# Replacements in a minibinder against ribonuclease P protein

The target is the protein component of ribonuclease P from Gammaproteobacteria.

Target sequence: MSRDFNREKRLLTPRQFKAVFDSPSGKLPGRNVLLLVRENGLPHPRIGLVIGKKSVKLAVERNRIKRQLRETFRLHQMELTGWDIVVISRKGLADLDSPELARQFAKLWRRLSRTPPQAASNPEQGKPAHA

Starting minibinder, the first parent: MEITMTFKPEDLEMAVEILNDILDNRPLKEMYDFATGKKKPVSKEEAKEAIDKAAELNEKEGVPSTLVLEFEDGEIITVIFDENGNVVIKVRQQ

Computed backbone of the complex, before any changes:
């Protein structure tokens, strides 16, 4: 089960991405990267990757980073059940070599697996609320 | 069933990267490009290149364009780069 990174483990539609952007359950900053996360109610996690040109200029580097994210996510996915995850790159991420990327991403997955949804986060952090 | 999402010019790159990630993960059947009037089967790499070029022309020159992505599961994603630099994404099931 945890060996496969199949389509059901991915955010597949613009609607799924928008739900996480508009109404995140939490935000987890990492080394040159940010996770936006939302509880999904599914028996598995889903991941989407937003690795943009402004933070990572070269396409080869964006592909290298995406590969490390997918590989480390696949290895940790059993611990991440119930989360929709959007990974957003920040400047400097490409400066990390592949072993360091793998180590930083694994650390980030473990933090998410142990961190409950940020219930202490103000409702205003995800989106403006009409309460 | 139709869902519309609009991304402001400052979020153009995010919209493009979302579409690129979706294309990586879902089999595309064909793409229609309103600027050329052509409808054809394309590889995901060709679709990504078309989206990237449309976004670049829109950002640099304000050129509007519309791309229609039909996926093998019957979902249709229409991507509109408008005259104001917005990206409008419309999603419907066929």
């Amino acid at each position: 089960m945890s060996r496969d990174f199949n389509r059901e483990k991915r955010l597949l539609t613009p609607r799924q991405f928008k739900a996480v952007f508009d109404s995140p359950s939490g935000k987890l900053p990492g080394r040159n990267v940010l996770l936006l996360v939302r509880e999904n109610g599914l028996p598995h996690p889903r991941i989407g990757l937003v690795i943009g040109k402004k933070s990572v200029k070269l396409a080869v580097e964006r592909n290298r980073i995406k590969r490390q994210l997918r590989e480390t996510f696949r290895l940790h996915q059993m611990e991440l059940t119930g989360w929709d995850i959007v990974v957003i790159s920040r400047k400097g991420l490409a400066d990390l070599d592949s072993p360091e990327l793998a180590r930083q991403f694994a650390k980030l997955w473990r933090r998410l697996s142990r961190t409950p949804p940020q219930a202490a986060s103000n409702p205003e952090q995800g989106k403006p609320a009409h309460a | 069933m139709e869902i519309t999402m609009t991304f402001k010019p400052e979020d153009l790159e995010m919209a493009v990267e979302i579409l690129n990630d979706i294309l990586d993960n879902r089999p595309l059947k064909e793409m229609y490009d309103f600027a050329t009037g052509k409808k054809k089967p394309v590889s995901k790499e060709e679709a990504k290149e078309a989206i990237d070029k449309a976004a670049e022309l829109n950002e640099k020159e304000g050129v509007p364009s519309t791309l229609v992505l039909e996926f093998e599961d019957g979902e249709i994603i229409t991507v509109i780069f408008d005259e104001n630099g917005n990206v409008v994404i419309k999603v419907r099931q066929q």

All structures and all gains or losses in binding are computed predictions, and none has been checked by experiment.

## Mutant 1: I18F and R26H

I18F with R26H ranks worse than the parent. In the parent, I18 on helix 1 rests against target F17 and F21, while R26, in the following loop, lies against target L12 and hydrogen-bonds to its backbone. The mutant cannot be placed reliably on the target. Phenylalanine may crowd the aromatic patch, but its effect cannot be separated from that of the histidine.

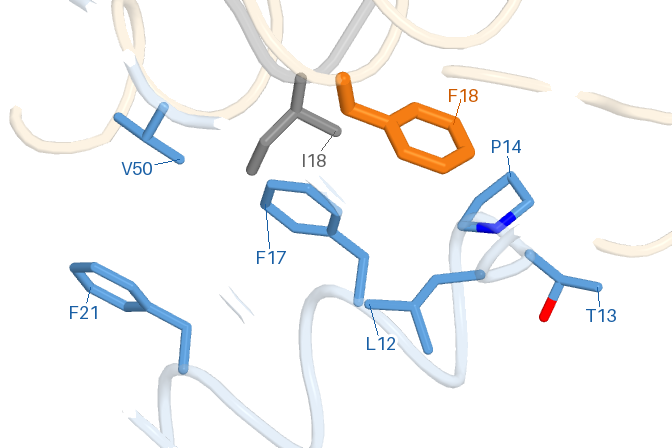
I18F near target P14, F17 and F21, with the old side chain in gray, the new one in orange and target residues in blue. Here and below, any dashes link polar atoms that lie close in one sampled model; the discussion ignores those that don't recur across predictions.

## Mutant 2: D21L and N25L

The helix 1 replacements D21L and N25L score far below the parent. Binder D21 touches target F17 and L49 and hydrogen-bonds to the L49 backbone, and binder N25 hydrogen-bonds to target R10. Leucine side chains can make neither bond. The mutant's binding mode is uncertain, but losing these polar links is a plausible cause.

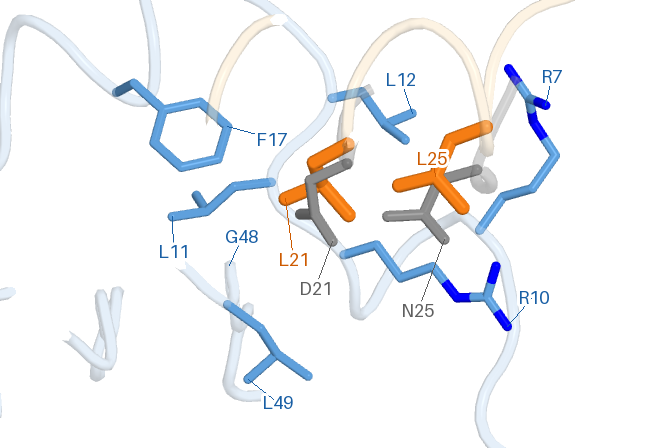
D21L and N25L with target R10, F17, G48 and L49.

## Mutant 3: R26M

R26M ranks about level with the parent and is not kept. Methionine gives up the loop's contacts with target L12 and finds no lasting partner. Elsewhere, binder D21 trades its bond to target L49 for a salt bridge with target R70, binder N25 loses its bond to target R10 but touches L11, and binder I22 leaves target L12. These shifts may offset one another, so the arginine is not indispensable.

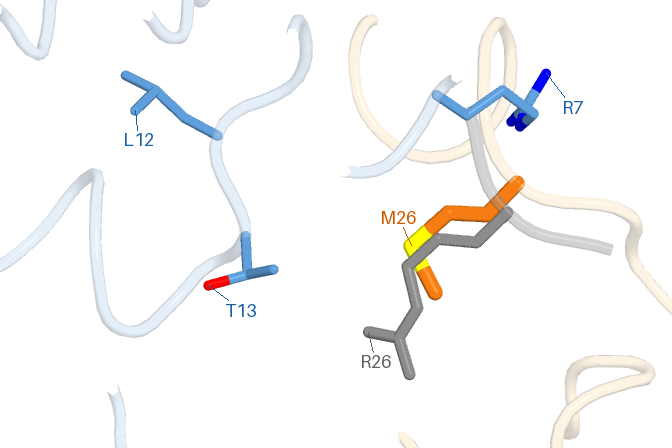
R26M beside target R7, L12 and T13.

## Mutant 4: M14H and I22V

Together, M14H and I22V are predicted to destabilize the complex. On the parent's helix 1, M14 meets target F21, and I22 fits against target L12, T13, P14 and F17. No dependable model of the mutant complex emerges. Histidine is more polar than methionine and valine is smaller than isoleucine, so either could erode this nonpolar face.

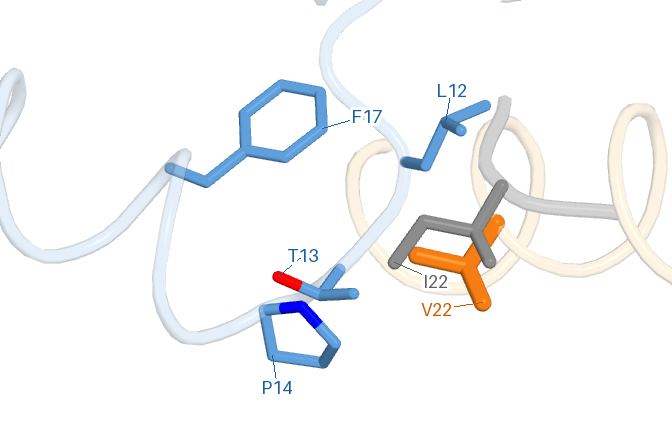
I22V with target L12, T13, P14 and F17.

## Mutant 5: M14I and R26P

The mutant carrying M14I and R26P scores below the parent. Its position on the target is unresolved, leaving the fate of the contacts with target F21 and L12 unknown. Branched isoleucine may not reach F21 as flexible methionine does, and proline may distort the loop after helix 1.

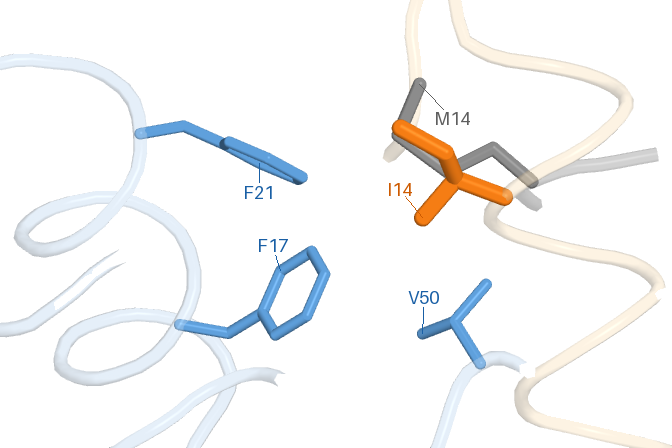
M14I near target F17, F21 and V50.

## Mutant 6: E17R and I89S

Combining E17R with I89S gives a design that ranks worse. Binder E17, on helix 1, runs along target V50, I51 and G52, and binder I89, on strand 4, covers target P14. The new contacts cannot be assigned. Arginine may be unwelcome on this basic target, while serine offers little nonpolar surface to the proline ring.

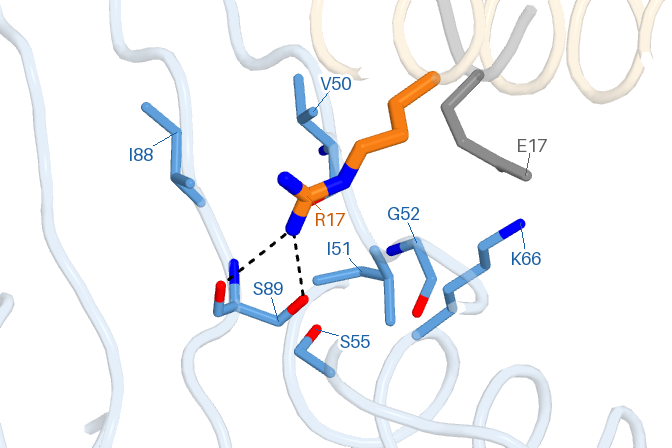
E17R with target V50, I51, G52 and K66.

## Mutant 7: E75R

E75R, on strand 3, is predicted to destabilize the complex. The original glutamate only grazes target T13, and the mutant has no trustworthy docked arrangement, so direct contacts do not explain the result. Reversing a negative charge near an arginine-rich stretch of the target may be unfavorable at longer range.

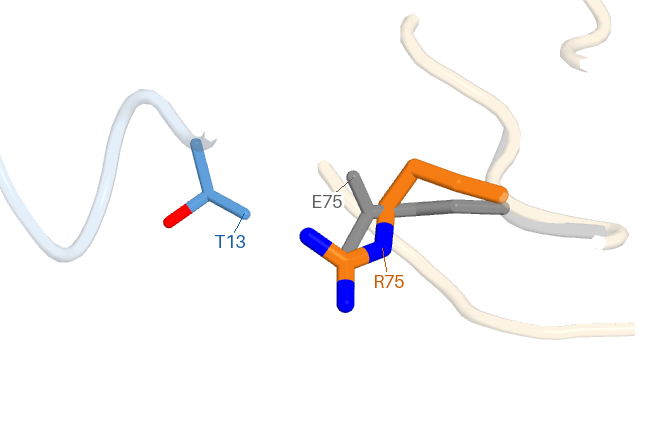
E75R overlaid on the parent's pose, near target T13.

## Mutant 8: E13L and R26L

With E13L and R26L, the binder scores below the parent. E13, early in helix 1, hydrogen-bonds to the backbone of target K53 and K54, and binder R26 to that of target L12. Leucine side chains cannot supply these bonds, although the mutant's placement is too uncertain to show what happens instead.

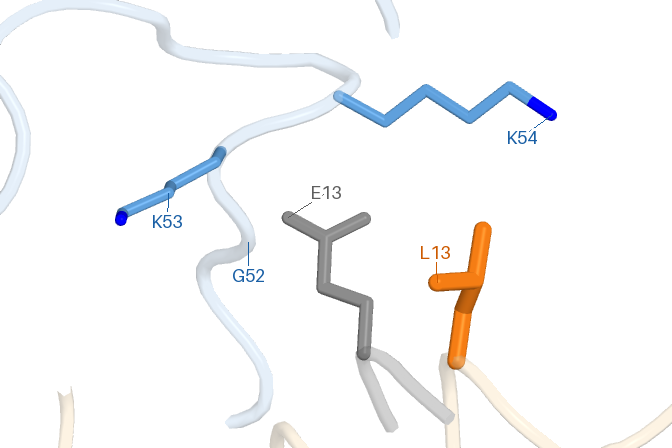
E13L beside target G52, K53 and K54.

## Mutant 9: R26L

R26L alone ranks worse than the parent, so the previous result need not be due to E13L. Arginine contacts target L12, whereas the leucine mutant yields no reliable complex. Since methionine loses that contact at no net cost, the loss alone is an incomplete explanation. Leucine's branched shape may suit this loop less well.

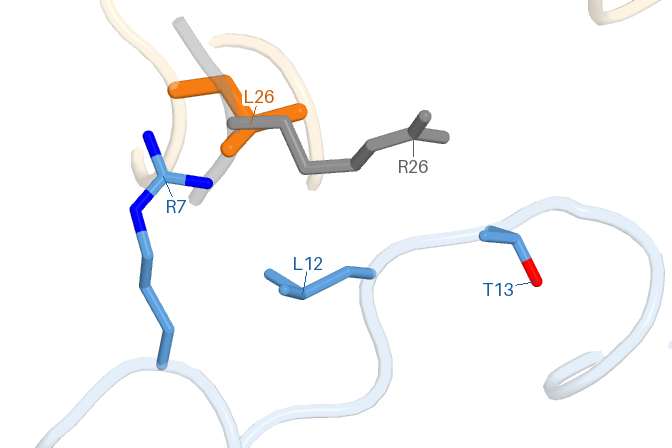
R26L near target R7, L12 and T13.

## Mutant 10: M1D and M31P

M1D and M31P together are predicted to stabilize the complex, and this mutant becomes the parent. Both positions are in loops, and neither holds a persistent target contact before or after, so contacts leave the gain unexplained. Added negative charge may complement the basic target, or proline may stiffen its loop.

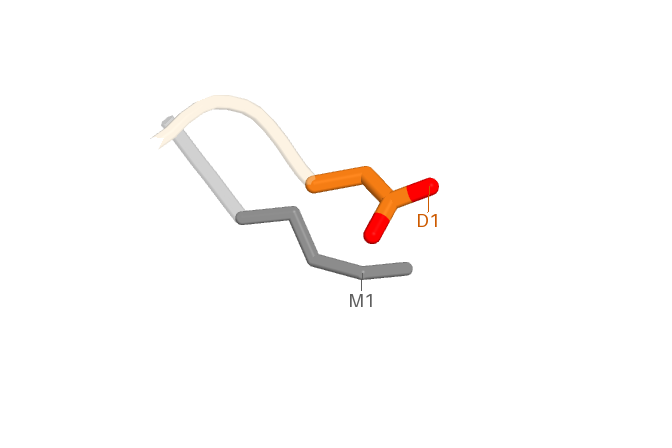
M1D, with no target residue near enough to be drawn.

## Mutant 11: E17D and R26S

E17D plus R26S scores below the new parent. The shorter binder D17 still touches target V50 but no longer reaches I51 or G52. Binder S26 removes a positive charge from beside target R7, yet only brushes L12 and loses the backbone bond. Binder E13 also loses its bond to target K54. Reduced reach at either replaced position could be responsible.

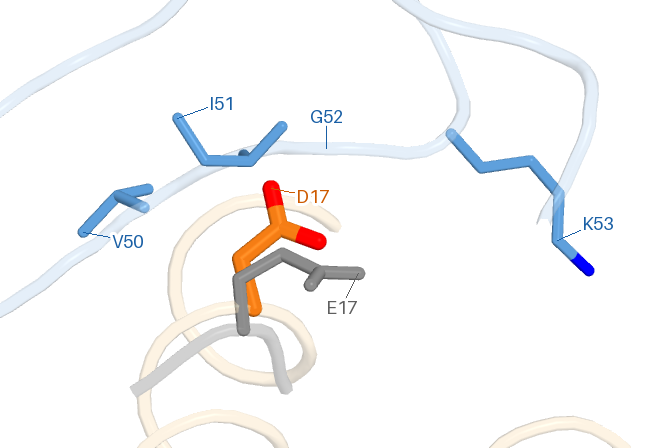
E17D with target V50, I51, G52 and K53.

## Mutant 12: D21F and N25Y

D21F and N25Y leave the ranking essentially unchanged, and the parent stays. Binder F21 spreads over target R10, F17, I47, G48 and L49, while binder Y25 lies against target R10 and L12. The hydrogen bonds to L49 and R10 disappear, as does the salt bridge from binder D24 to target K66. Broad aromatic contact may repay the lost bonds in a way the leucines of mutant 2 cannot.

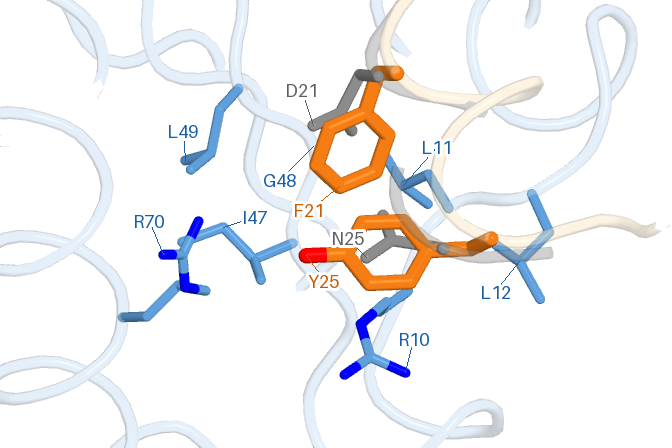
D21F and N25Y among target R10, L12, I47, G48 and L49.

## Mutant 13: R26A and K39P

The pair R26A and K39P ranks far worse than the parent. Binder A26 loses hold of target L12 and only skims R7, and a new salt bridge from binder D21 to target R70 does not rescue the design. Binder loop position 39 has no stable target partner as lysine or proline. The cost could come from truncating residue 26, from proline straining the fold, or both.

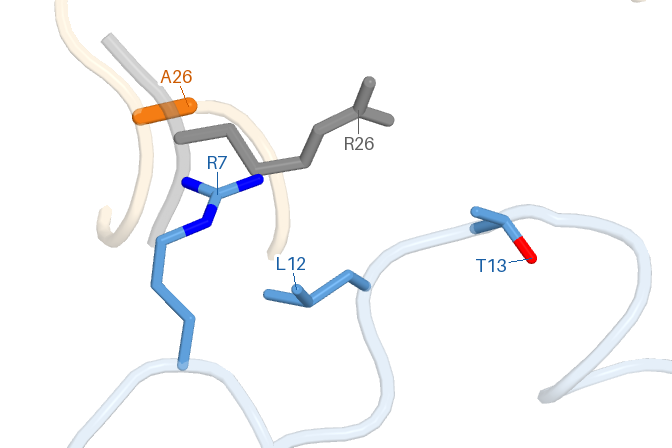
R26A beside target R7, L12 and T13.

## Mutant 14: D24A and D73P

D24A with D73P is predicted to destabilize the complex greatly. D24 on helix 1 loses its salt bridge to target K66, and binder loop residue D73 loses its bridge to target R7. Because mutant 12 sheds the K66 bridge without a net penalty, suspicion falls more on D73P, though neither replacement is tested alone.

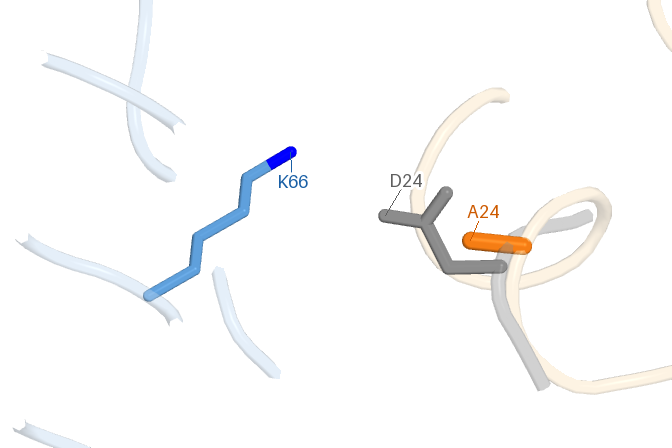
D24A near target K66.

## Mutant 15: E13Q and D73V

E13Q and D73V score far below the parent. Binder Q13 makes only glancing contact with target K53, losing the bonds to the K53 and K54 backbone, and binder V73 cannot pair with target R7. A carboxylate probably suits those backbone NH groups better than a neutral amide does, but the missing salt bridge may matter as much.

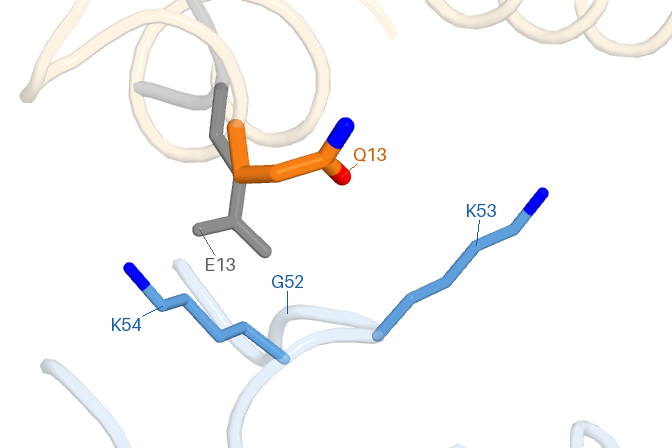
E13Q with target G52, K53 and K54.

## Mutant 16: I3V and E13D

The mutant with I3V and E13D ranks better and becomes the parent. Binder D13 keeps the bonds to the target K53 and K54 backbone and now also nestles against G52 and K53. On strand 1, V3 retains target R15 and adds K18. Binder T4 gains a backbone hydrogen bond to target K18, binder M14 reaches target V50, and binder E17 takes over from D24 in pairing with target K66. The shorter side chains may let the binder seat more closely, though their contributions cannot be separated.

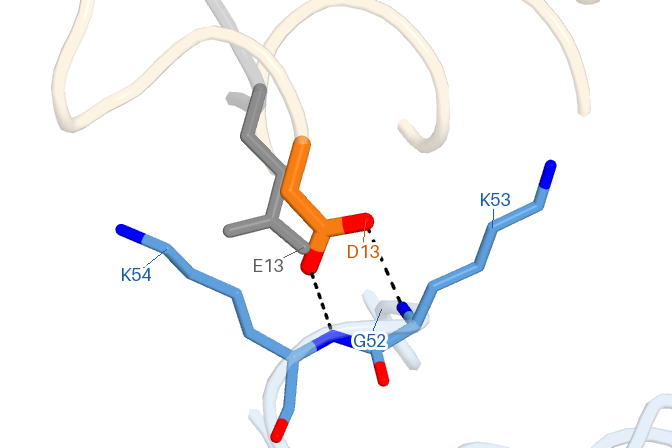
E13D beside target G52, K53 and K54.

## Mutant 17: V91A

V91A, on strand 4, is predicted to stabilize the complex greatly and is carried forward. Alanine touches target P14 just as valine does, and binder M5 gains a contact with target F17. As the only replacement, V91A accounts for the gain. A likely reason is that the smaller side chain lets P14 settle against the sheet, bringing neighboring nonpolar groups together.

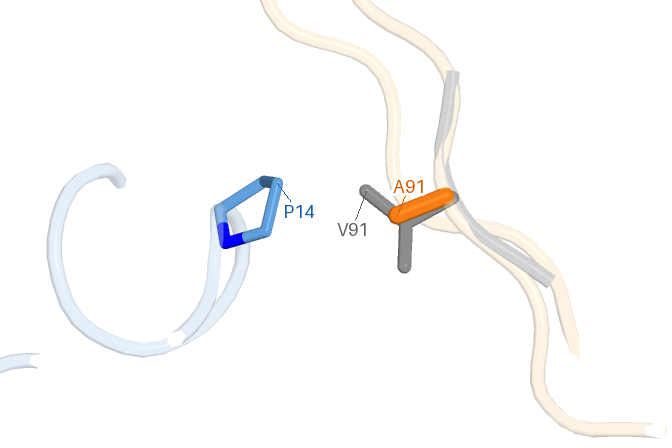
V91A next to target P14.

## Mutant 18: I18A and E75D

I18A combined with E75D ranks far worse than the parent. Binder A18 still meets target F17 and F21, but a methyl group presumably fills the space beside those rings poorly. Binder D75 loses glutamate's faint contact with target T13 and P14, and the bond from binder T4 to target K18 goes too. Underfilling at position 18 is plausible, but E75D may contribute.

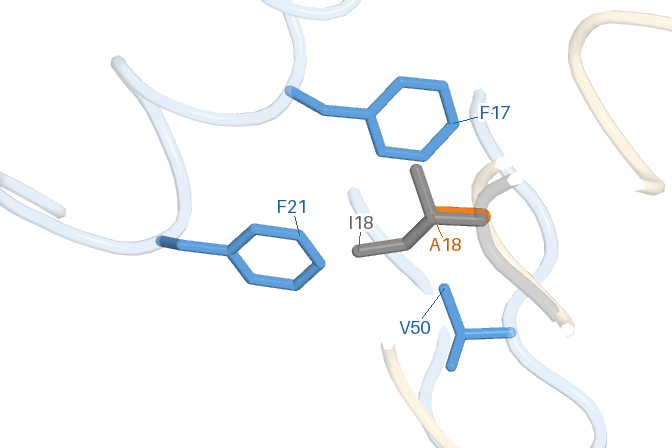
I18A with target F17, F21 and V50.

## Mutant 19: D13S and A91R

D13S and A91R together score far below the parent. Binder S13 keeps the backbone bond to target K53 but not the one to K54, and binder R91 leaves target P14. Strand 1 also loses contacts with target R15, F17 and K18. Serine may anchor the target loop less well, and bulky, charged arginine may undo the close fit that alanine allows.

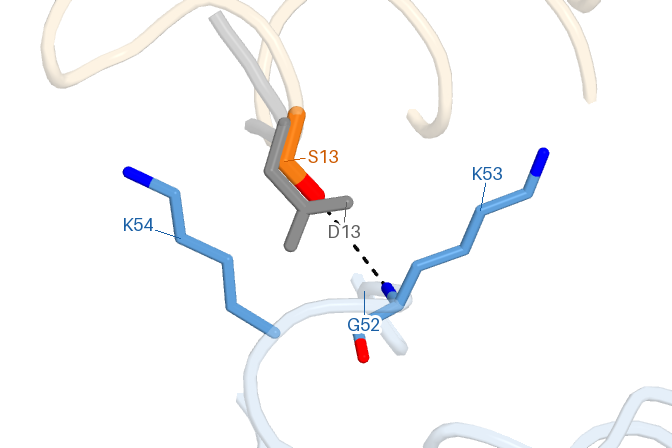
D13S near target G52, K53 and K54.

## Final design: M1D, I3V, E13D, M31P and V91A

Mutant 17 is the best overall. It ranks far better than the start, and its interface is predicted with confidence. In this model, binder D1 forms a salt bridge with target R15, which is not seen when M1D first appears.

Final sequence: DEVTMTFKPEDLDMAVEILNDILDNRPLKEPYDFATGKKKPVSKEEAKEAIDKAAELNEKEGVPSTLVLEFEDGEIITVIFDENGNVVIKARQQ

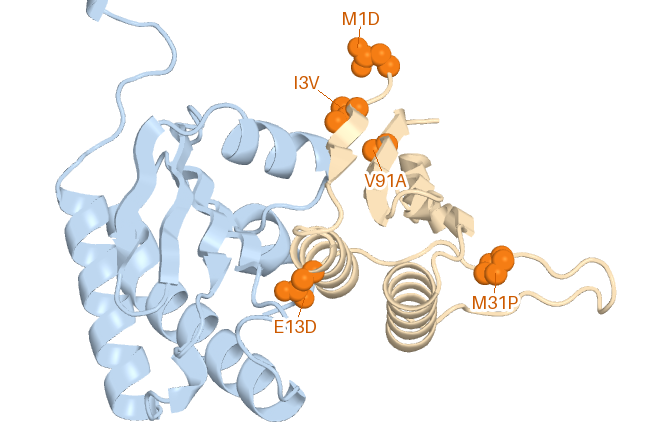
The whole final complex, with the target in pale blue, the binder in pale orange and side chains that differ from the start as orange spheres.

## What this target wants from a binder

The predictions favor a closely fitted nonpolar center over target P14, F17 and F21, supplied by binder M14, I18 and I22 on helix 1 and M5, I77, I89 and A91 on the strands. The clearest preference is for a small side chain at 91. Mutants that enlarge or shrink I18, or alter M14, I22 or I89, rank worse, though each carries a second replacement.

Around this center, the models favor acids that meet exposed backbone and basic side chains. A carboxylate at binder position 13, aspartate in the best design, holds the target K53 and K54 backbone, and glutamate at 17 reaches target G52 and K66. Binder D21 and N25 hydrogen-bond to target L49 and R10, where an aromatic pair is tolerated but a leucine pair is not. Binder position 26 does best with a long, flexible side chain, arginine or methionine.

The predictions argue against leucine at binder position 26 and arginine at 75. On the weaker evidence of paired replacements, they also disfavor small residues at 26, arginine at 17 or 91, and removal of the acids at 13 and 73.